Student: The target is the sulfurtransferase complex subunit TusB from Alteromonadaceae.

Target sequence: MIIFITTSKSNDVQQRYLRNAETLNIPVILRGNGVYQYSELQNGDFPLYVLADDAVCRGVNCDESDLISHIDVIRFTQQYGKWIVL

Starting nanobody, numbered sequentially along the chain: EVQLVESGGGLVQAGGSLRLSCAASGFTFSSSNTTWYRQAPGKEREWVAAIRKNGFILYADSVKGRFTISRDNSKNTVYLQMNSLKPEDTAVYYCNVFFRASGGSNNFYWGQGTQVTVSS

Backbone model:
Amino acid sequence: MIIFITTSKSNDVQQRYLRNAETLNIPVILRGNGVYQYSELQNGDFPLYVLADDAVCRGVNCDESDLISHIDVIRFTQQYGKWIVL
Amino acid sequence: EVQLVESGGGLVQAGGSLRLSCAASGFTFSSSNTTWYRQAPGKEREWVAAIRKNGFILYADSVKGRFTISRDNSKNTVYLQMNSLKPEDTAVYYCNVFFRASGGSNNFYWGQGTQVTVSS
């Protein structure tokens, strides 16, 4: 499973899924307005990725090693087969 | 260079036991979160057991009481002891690792998998 975060502010549902990501190594992908959560999540104990186009478009600075392309997102969805959009 | 190598799979009769190993190089399991996943033909990959760097352990309901995950930091190896095996446990078993290096970078890796086949 993959977790997409698309909102600029965290909520209780997102925090519950992030605890599962921490336990089970579930990848978390920030996209859309979710990129604004990068500074708070970048040191989280789960795999964290940011869609580069969405970060650039919004002026959000991210560690280059955390940036992924649209092709990488497709690869993730093909590998995992399931995702949730939060 | 990071490598994960699973071993210990094979063919076993129902009710039997196997012990899987995941040996690592290029990082330490003591600083990492490890999850065993499995994938049967035509099914999606599912988590089985997890061990966090702080030692917290979790099992999927389908294996609870039969499988035991453990870590030997001196050998840099994580194990999955599988007892009372059933045909439905037949799958490729994968070791999956996450750790965040100093400096904050993602380190997220999969092994190549080891086949477990349980005959009735």

Tutor: Every structure and effect on binding discussed here is a computed prediction, not a measurement.

Student: Would R100G/N106Y/F108H hurt how this binder sticks to the target?

Tutor: Yes, it's predicted to hurt badly. All three sit in CDR3. In the parent sequence, R100 hydrogen-bonds to the backbone of target Q42, G44 and F46, N106 bonds to target D66 and the L48 backbone, and F108 rests against target N25, P27, P47 and Y80. The variant has no reliable pose, so the blame can't be divided.

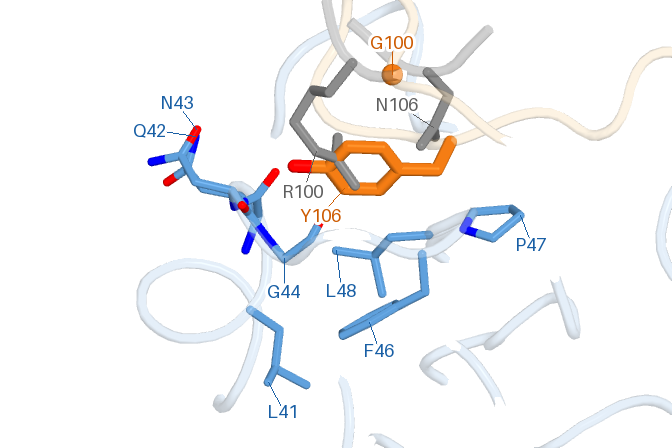
N106Y and R100G overlaid on the parent pose near target Q42, G44, F46 and L48, with old side chains gray, new ones orange and target residues blue. The close-ups each come from a single predicted structure, whose polar contacts are dashed; the text follows the consensus of the predictions, so the two can differ.

Student: Should F98Y go into the affinity-maturation round?

Tutor: No; it seems to undermine predicted binding. In CDR3, tyrosine keeps the phenylalanine's packing against target N25, D45, F46 and P47, and adds a hydrogen bond to the F46 backbone. But binder R100 loses its bonds to the G44 and F46 backbone, while gaining a salt bridge to target D66. The hydroxyl may compete with the arginine for this loop, making the new bonds a poor trade.

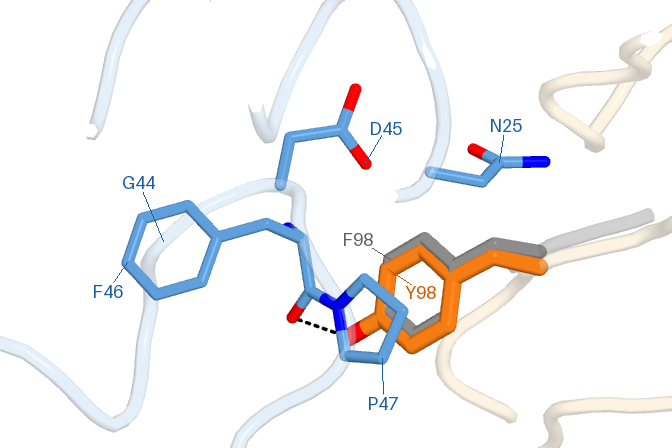
F98Y beside target N25, G44, D45, F46 and P47.

Student: Will the target be bound less tightly after V97W/F98E/F108W?

Tutor: Yes, much less tightly, by prediction, and no dependable pose emerges. In the parent's CDR3, V97 only grazes target N25, while F98 and F108 both lie against N25 and P47. Glutamate at 98 would put negative charge near target D45, and the tryptophans might crowd their neighbors, but neither idea is tested separately.

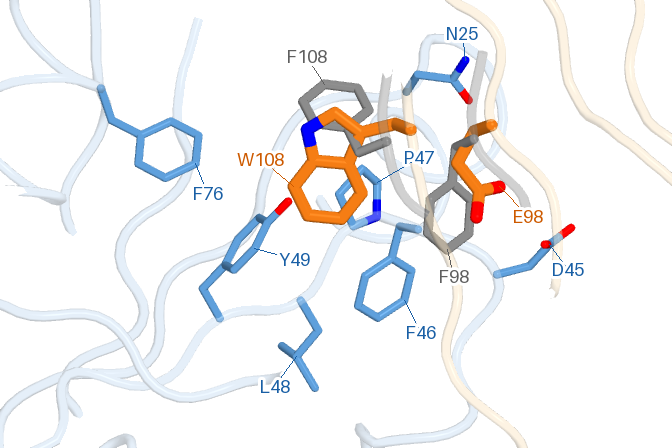
F108W and F98E overlaid on the parent pose near target N25, D45, F46 and P47.

Student: Would N106Q hurt the binder's hold?

Tutor: No, it's predicted to help, actually. Glutamine keeps both of the asparagine's hydrogen bonds, to target D66 and the L48 backbone, and also packs against target Y49. Its extra methylene probably lets it reach along the target's strand while offering the same neutral amide. This variant becomes the parent sequence.

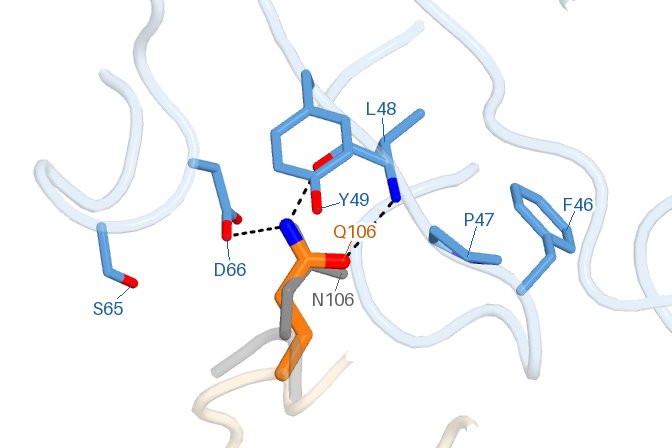
N106Q among target P47, L48, Y49 and D66.

Student: Should F29V go into the maturation round?

Tutor: It's optional; predicted binding seems unaffected. Neither side chain at this CDR1 position makes lasting contact with the target. Elsewhere, binder F108 stops touching target Y80, apparently at little cost. The parent sequence stays.

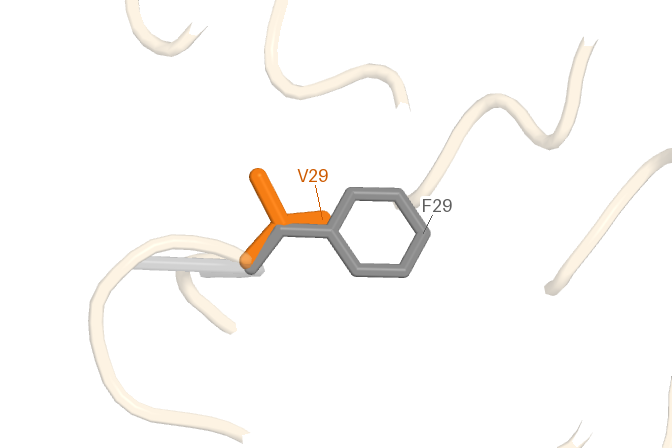
F29V, with no target residue close enough to draw.

Student: Will the target be held less tightly after A50G/F56V/F98P?

Tutor: Yes, far less tightly, the prediction says. In the parent's CDR2, A50 brushes target T23 and L24, and F56 brushes T23. F98 is more deeply involved, and proline would remove its ring and constrain the CDR3 backbone. That makes it the natural suspect, but with three changes and no trustworthy pose, it remains only a suspect.

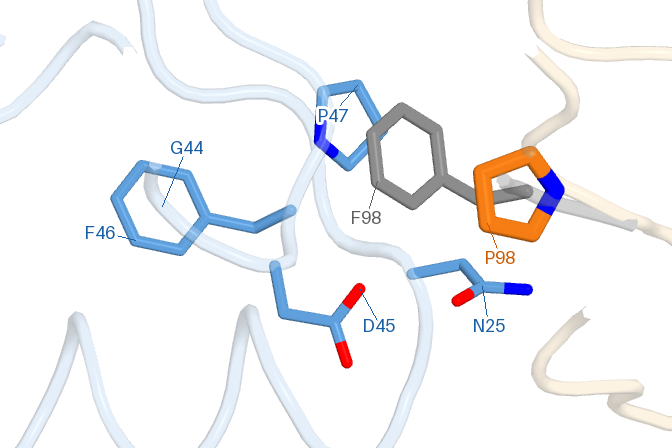
F98P overlaid on the parent pose near target N25, D45, F46 and P47.

Student: Would T35S/K53Y/F108N hurt how it sticks?

Tutor: Yes, it's expected to hurt a great deal. Serine at 35, in CDR1, keeps the threonine's hydrogen bond to the target L24 backbone. Tyrosine at 53, in CDR2, gives up the lysine's salt bridge and hardly reaches target D45. Asparagine at 108 keeps P47 and bonds to target Y49 and Y80, but loses N25 and P27.

Student: Does anything else shift?

Tutor: Binder Y37, N96 and W110 lose their hydrogen bonds to target L24, N25 and Y80, respectively, while binder R45 picks up target Q79 and binder L58 meets L24. The interface seems to settle less favorably, though no single change can be blamed.

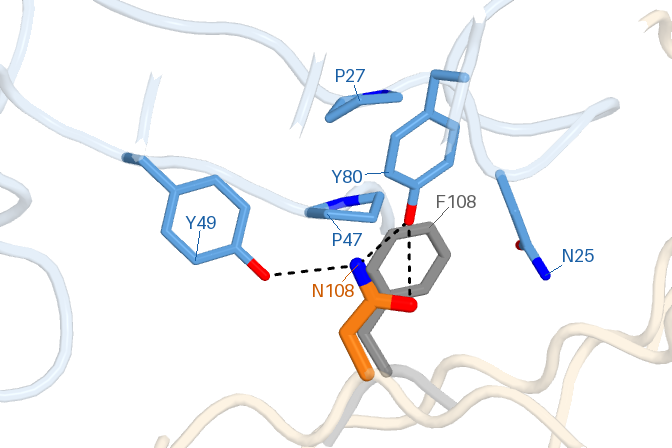
F108N among target N25, P27, P47, Y49 and Y80.

Student: Should Q106E go into the round?

Tutor: No; it seems to undermine predicted binding severely. Glutamate still bonds to the target L48 backbone, bonds to Y49 and packs against P47. However, the hydrogen bond to target D66 gives way to two negative charges close together, and binder F108 leaves Y80. Since glutamate and glutamine are nearly the same shape, repulsion is the likely cause.

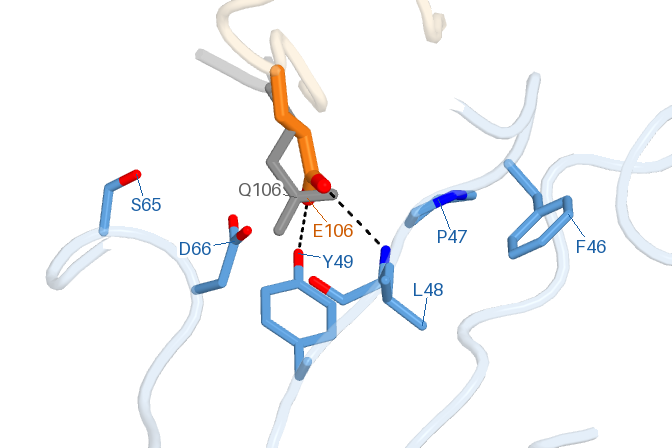
Q106E near target P47, L48, Y49 and D66.

Student: Will the target be bound less tightly after F108H alone?

Tutor: Yes, less tightly in the model. Of the phenylalanine's target partners, N25, P27, P47 and Y80, histidine keeps only P47. A smaller, more polar ring is probably a poorer match for a patch built largely from prolines and a tyrosine.

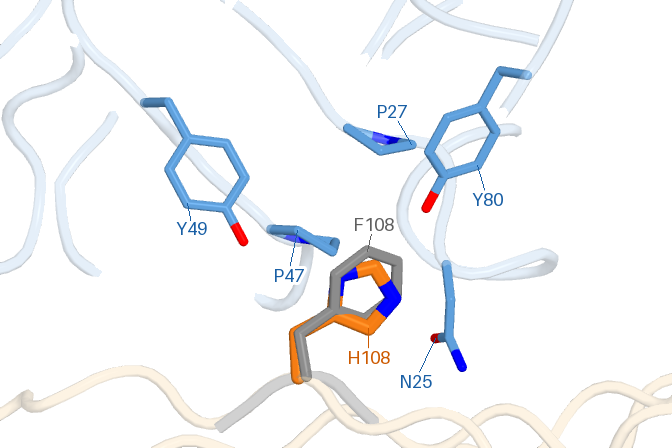
F108H near target N25, P27, P47 and Y80.

Student: Would Q106Y hurt the interaction?

Tutor: Yes, it's predicted to hurt considerably. Tyrosine packs against target Y49, as glutamine does, but loses the hydrogen bonds to D66 and the L48 backbone. Binder R100 also loses its bond to the target F46 backbone. Packing alone seems insufficient here, and both better-performing residues at 106 carry an amide.

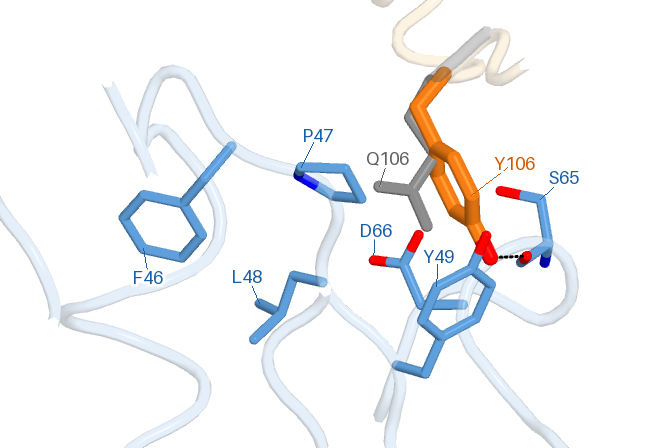
Q106Y near target L48, Y49 and D66.

Student: Should N33L go into affinity maturation?

Tutor: No; it seems to do heavy damage to predicted binding. This CDR1 residue bonds through its backbone to target N25, which leucine preserves. The asparagine side chain also hydrogen-bonds to target D45, whereas leucine merely lies against it. Covering a carboxylate with a nonpolar group while removing one of its partners is probably costly.

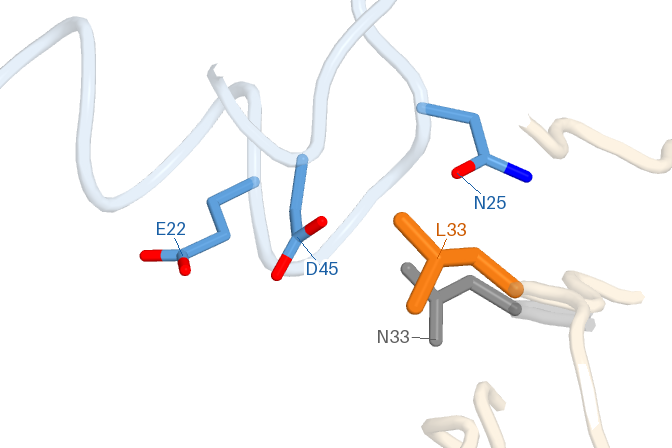
N33L beside target E22, N25 and D45.

Student: Will the target be bound less tightly after N33I/T35S/V97M?

Tutor: Yes, the predicted hold is far weaker, without a credible pose. Isoleucine, like leucine, can't replace the side-chain bond from binder N33 to target D45. That could be enough, but the changes to T35, which bonds to the target L24 backbone, and V97, at the edge of target N25, may contribute.

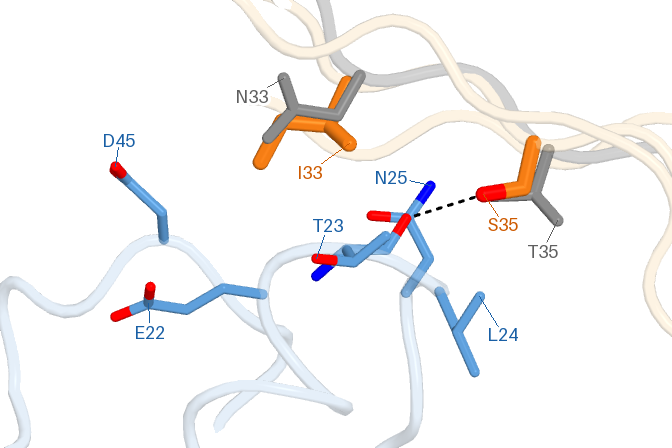
N33I and T35S near target L24, N25 and D45.

Student: Would T35A/F98Y/F108K hurt how the binder sticks?

Tutor: Yes, it's predicted to hurt greatly, and the binder finds no convincing placement. Alanine lacks the hydroxyl that threonine can offer the target L24 backbone, F98Y is already unfavorable alone, and lysine brings charge to the patch around target P27 and P47. Their separate shares are unknown.

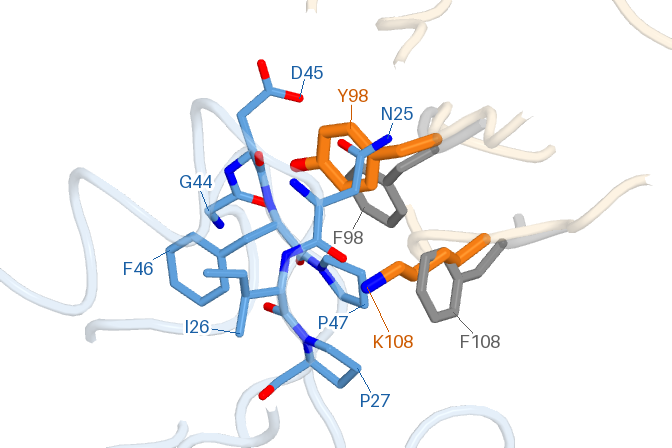
F98Y and F108K overlaid on the parent pose near target N25, P27, F46 and P47.

Student: Should L58Y/A101D/F108L go into the round?

Tutor: It's optional; binding is computed to be about the same, so the parent sequence stays. Tyrosine at 58, in CDR2, packs against target T23 as leucine does, and CDR3 residue 101 has no stable contact either way. Leucine at 108 retains only target P47. Binder Q106 gains contact with P47, while R100 loses its packing against target N43.

Student: Doesn't histidine at 108 also keep only P47?

Tutor: It does, so contacts alone don't explain the difference. Leucine's nonpolar character may suit the patch better, or another change may offset a loss.

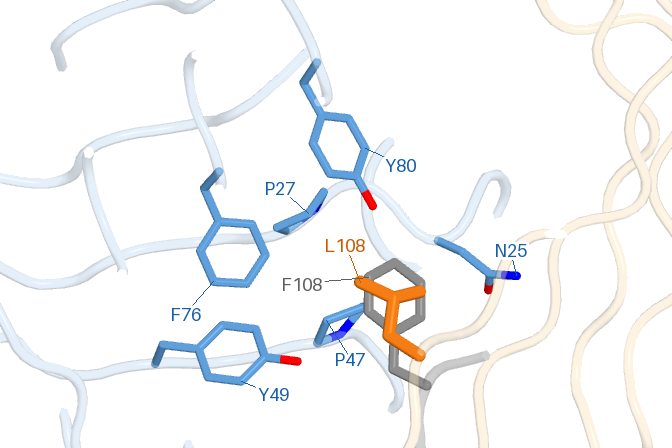
F108L near target N25, P27, P47 and Y80.

Student: Will the target be bound less tightly after F29V/S32A/L58Y?

Tutor: No, more tightly, according to the prediction, and this becomes the parent sequence. CDR1 positions 29 and 32 make no persistent target contact before or after, and residue 58 still lies against target T23, so the contacts offer no clear explanation. Tyrosine might cover that helix surface better, or the smaller residues might reshape CDR1. F29V alone makes little difference, but neither S32A nor L58Y is isolated.

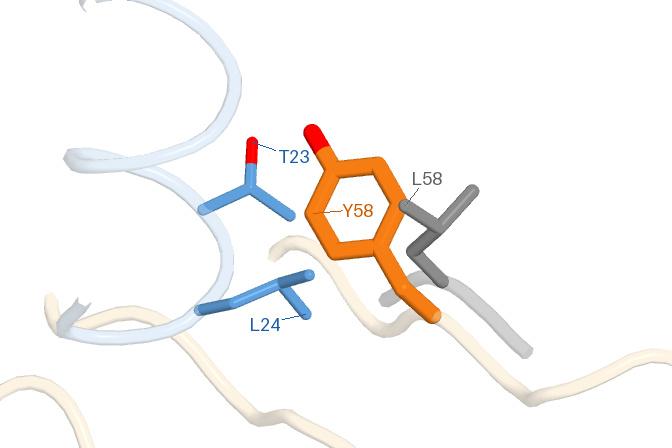
L58Y beside target T23 and L24.

Student: Would F56S/G103S/S105G hurt its hold on the target?

Tutor: No, the prediction suggests no real effect. Position 56 in CDR2 and positions 103 and 105 in CDR3 have no steady target partner in either sequence, which probably explains the tolerance. The changes aren't carried forward.

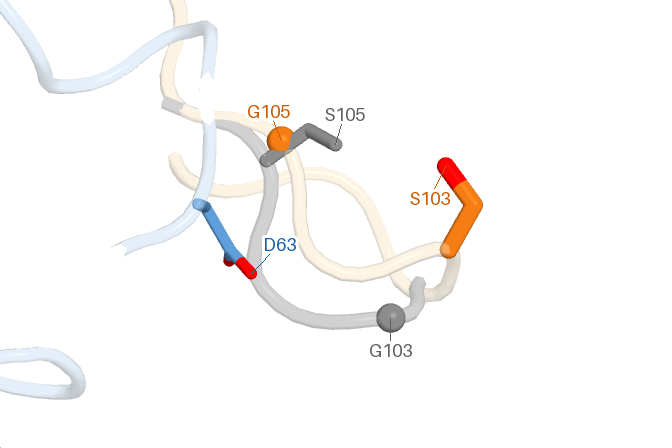
S105G and G103S with target D63.

Student: Should G103S by itself go into the maturation round?

Tutor: It's optional; modelled binding seems unaffected. Serine, like glycine, stays clear of the target, and this part of CDR3 apparently accommodates a small side chain. The parent sequence keeps glycine.

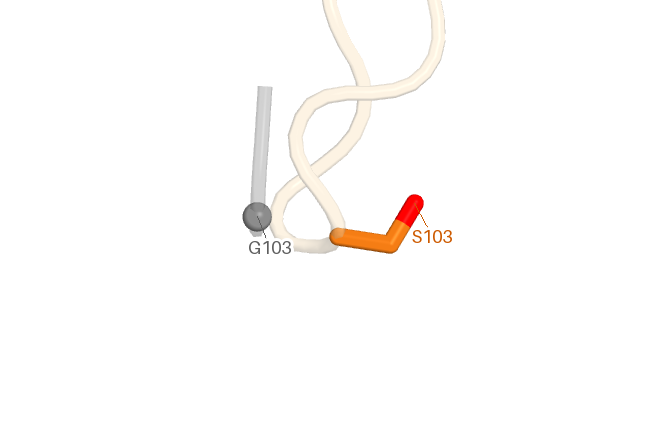
G103S, with no target residue near enough to show.

Student: Will the target be bound less tightly after A101D?

Tutor: No, it's predicted to be bound about equally tightly, and the parent sequence stands. Although it neighbors binder R100, residue 101 forms no lasting target contact as alanine or aspartate. Negative charge seems harmless here, unlike at 106, where it approaches target D66.

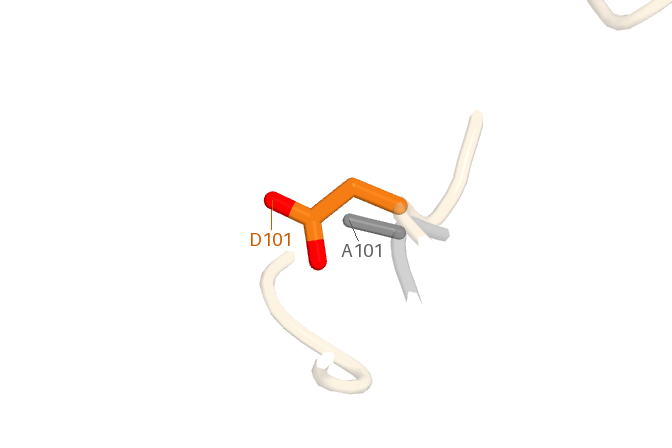
A101D, with no target residue within drawing range.

Student: Which design comes out best overall?

Tutor: The one carrying F29V/S32A/L58Y/N106Q. It is predicted to bind far better than the starting nanobody, and its interface is modelled with confidence.

Final sequence: EVQLVESGGGLVQAGGSLRLSCAASGFTVSSANTTWYRQAPGKEREWVAAIRKNGFIYYADSVKGRFTISRDNSKNTVYLQMNSLKPEDTAVYYCNVFFRASGGSQNFYWGQGTQVTVSS

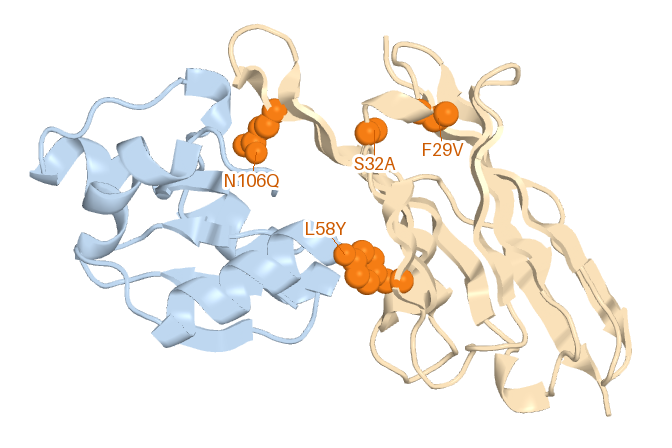
The final complex, with the target pale blue, the binder pale orange and side chains that differ from the start as orange spheres.

Student: So what does this target want from a binder?

Tutor: The predictions favor hydrogen-bond donors and positive charge around target D45: asparagine at binder 33, with R52 and K53 forming salt bridges. Binder R100 bonds to the backbone of that same target loop. At 106 they favor a neutral amide, preferably glutamine, which bonds to target D66 and the L48 backbone while reaching Y49.

They also favor phenylalanines at binder 98 and 108, against target N25 and P47, though leucine at 108 is tolerated in one combination. Binder Y37, W47 and Y58 meet the target helix at T23 and L24, N96 bonds to N25, W110 to Y80, and E44 pairs with K82. None of those is varied alone, so their importance is inferred from contacts.

Student: And what should a designer avoid?

Tutor: The predictions disfavor a nonpolar side chain at binder 33, glutamate or tyrosine at 106, an added hydroxyl at 98 and histidine at 108. Positions 29, 101 and 103, away from the target, accept the changes tried. Where the binder does touch, the predictions favor adding contact while keeping the existing hydrogen bonds, as glutamine does at 106.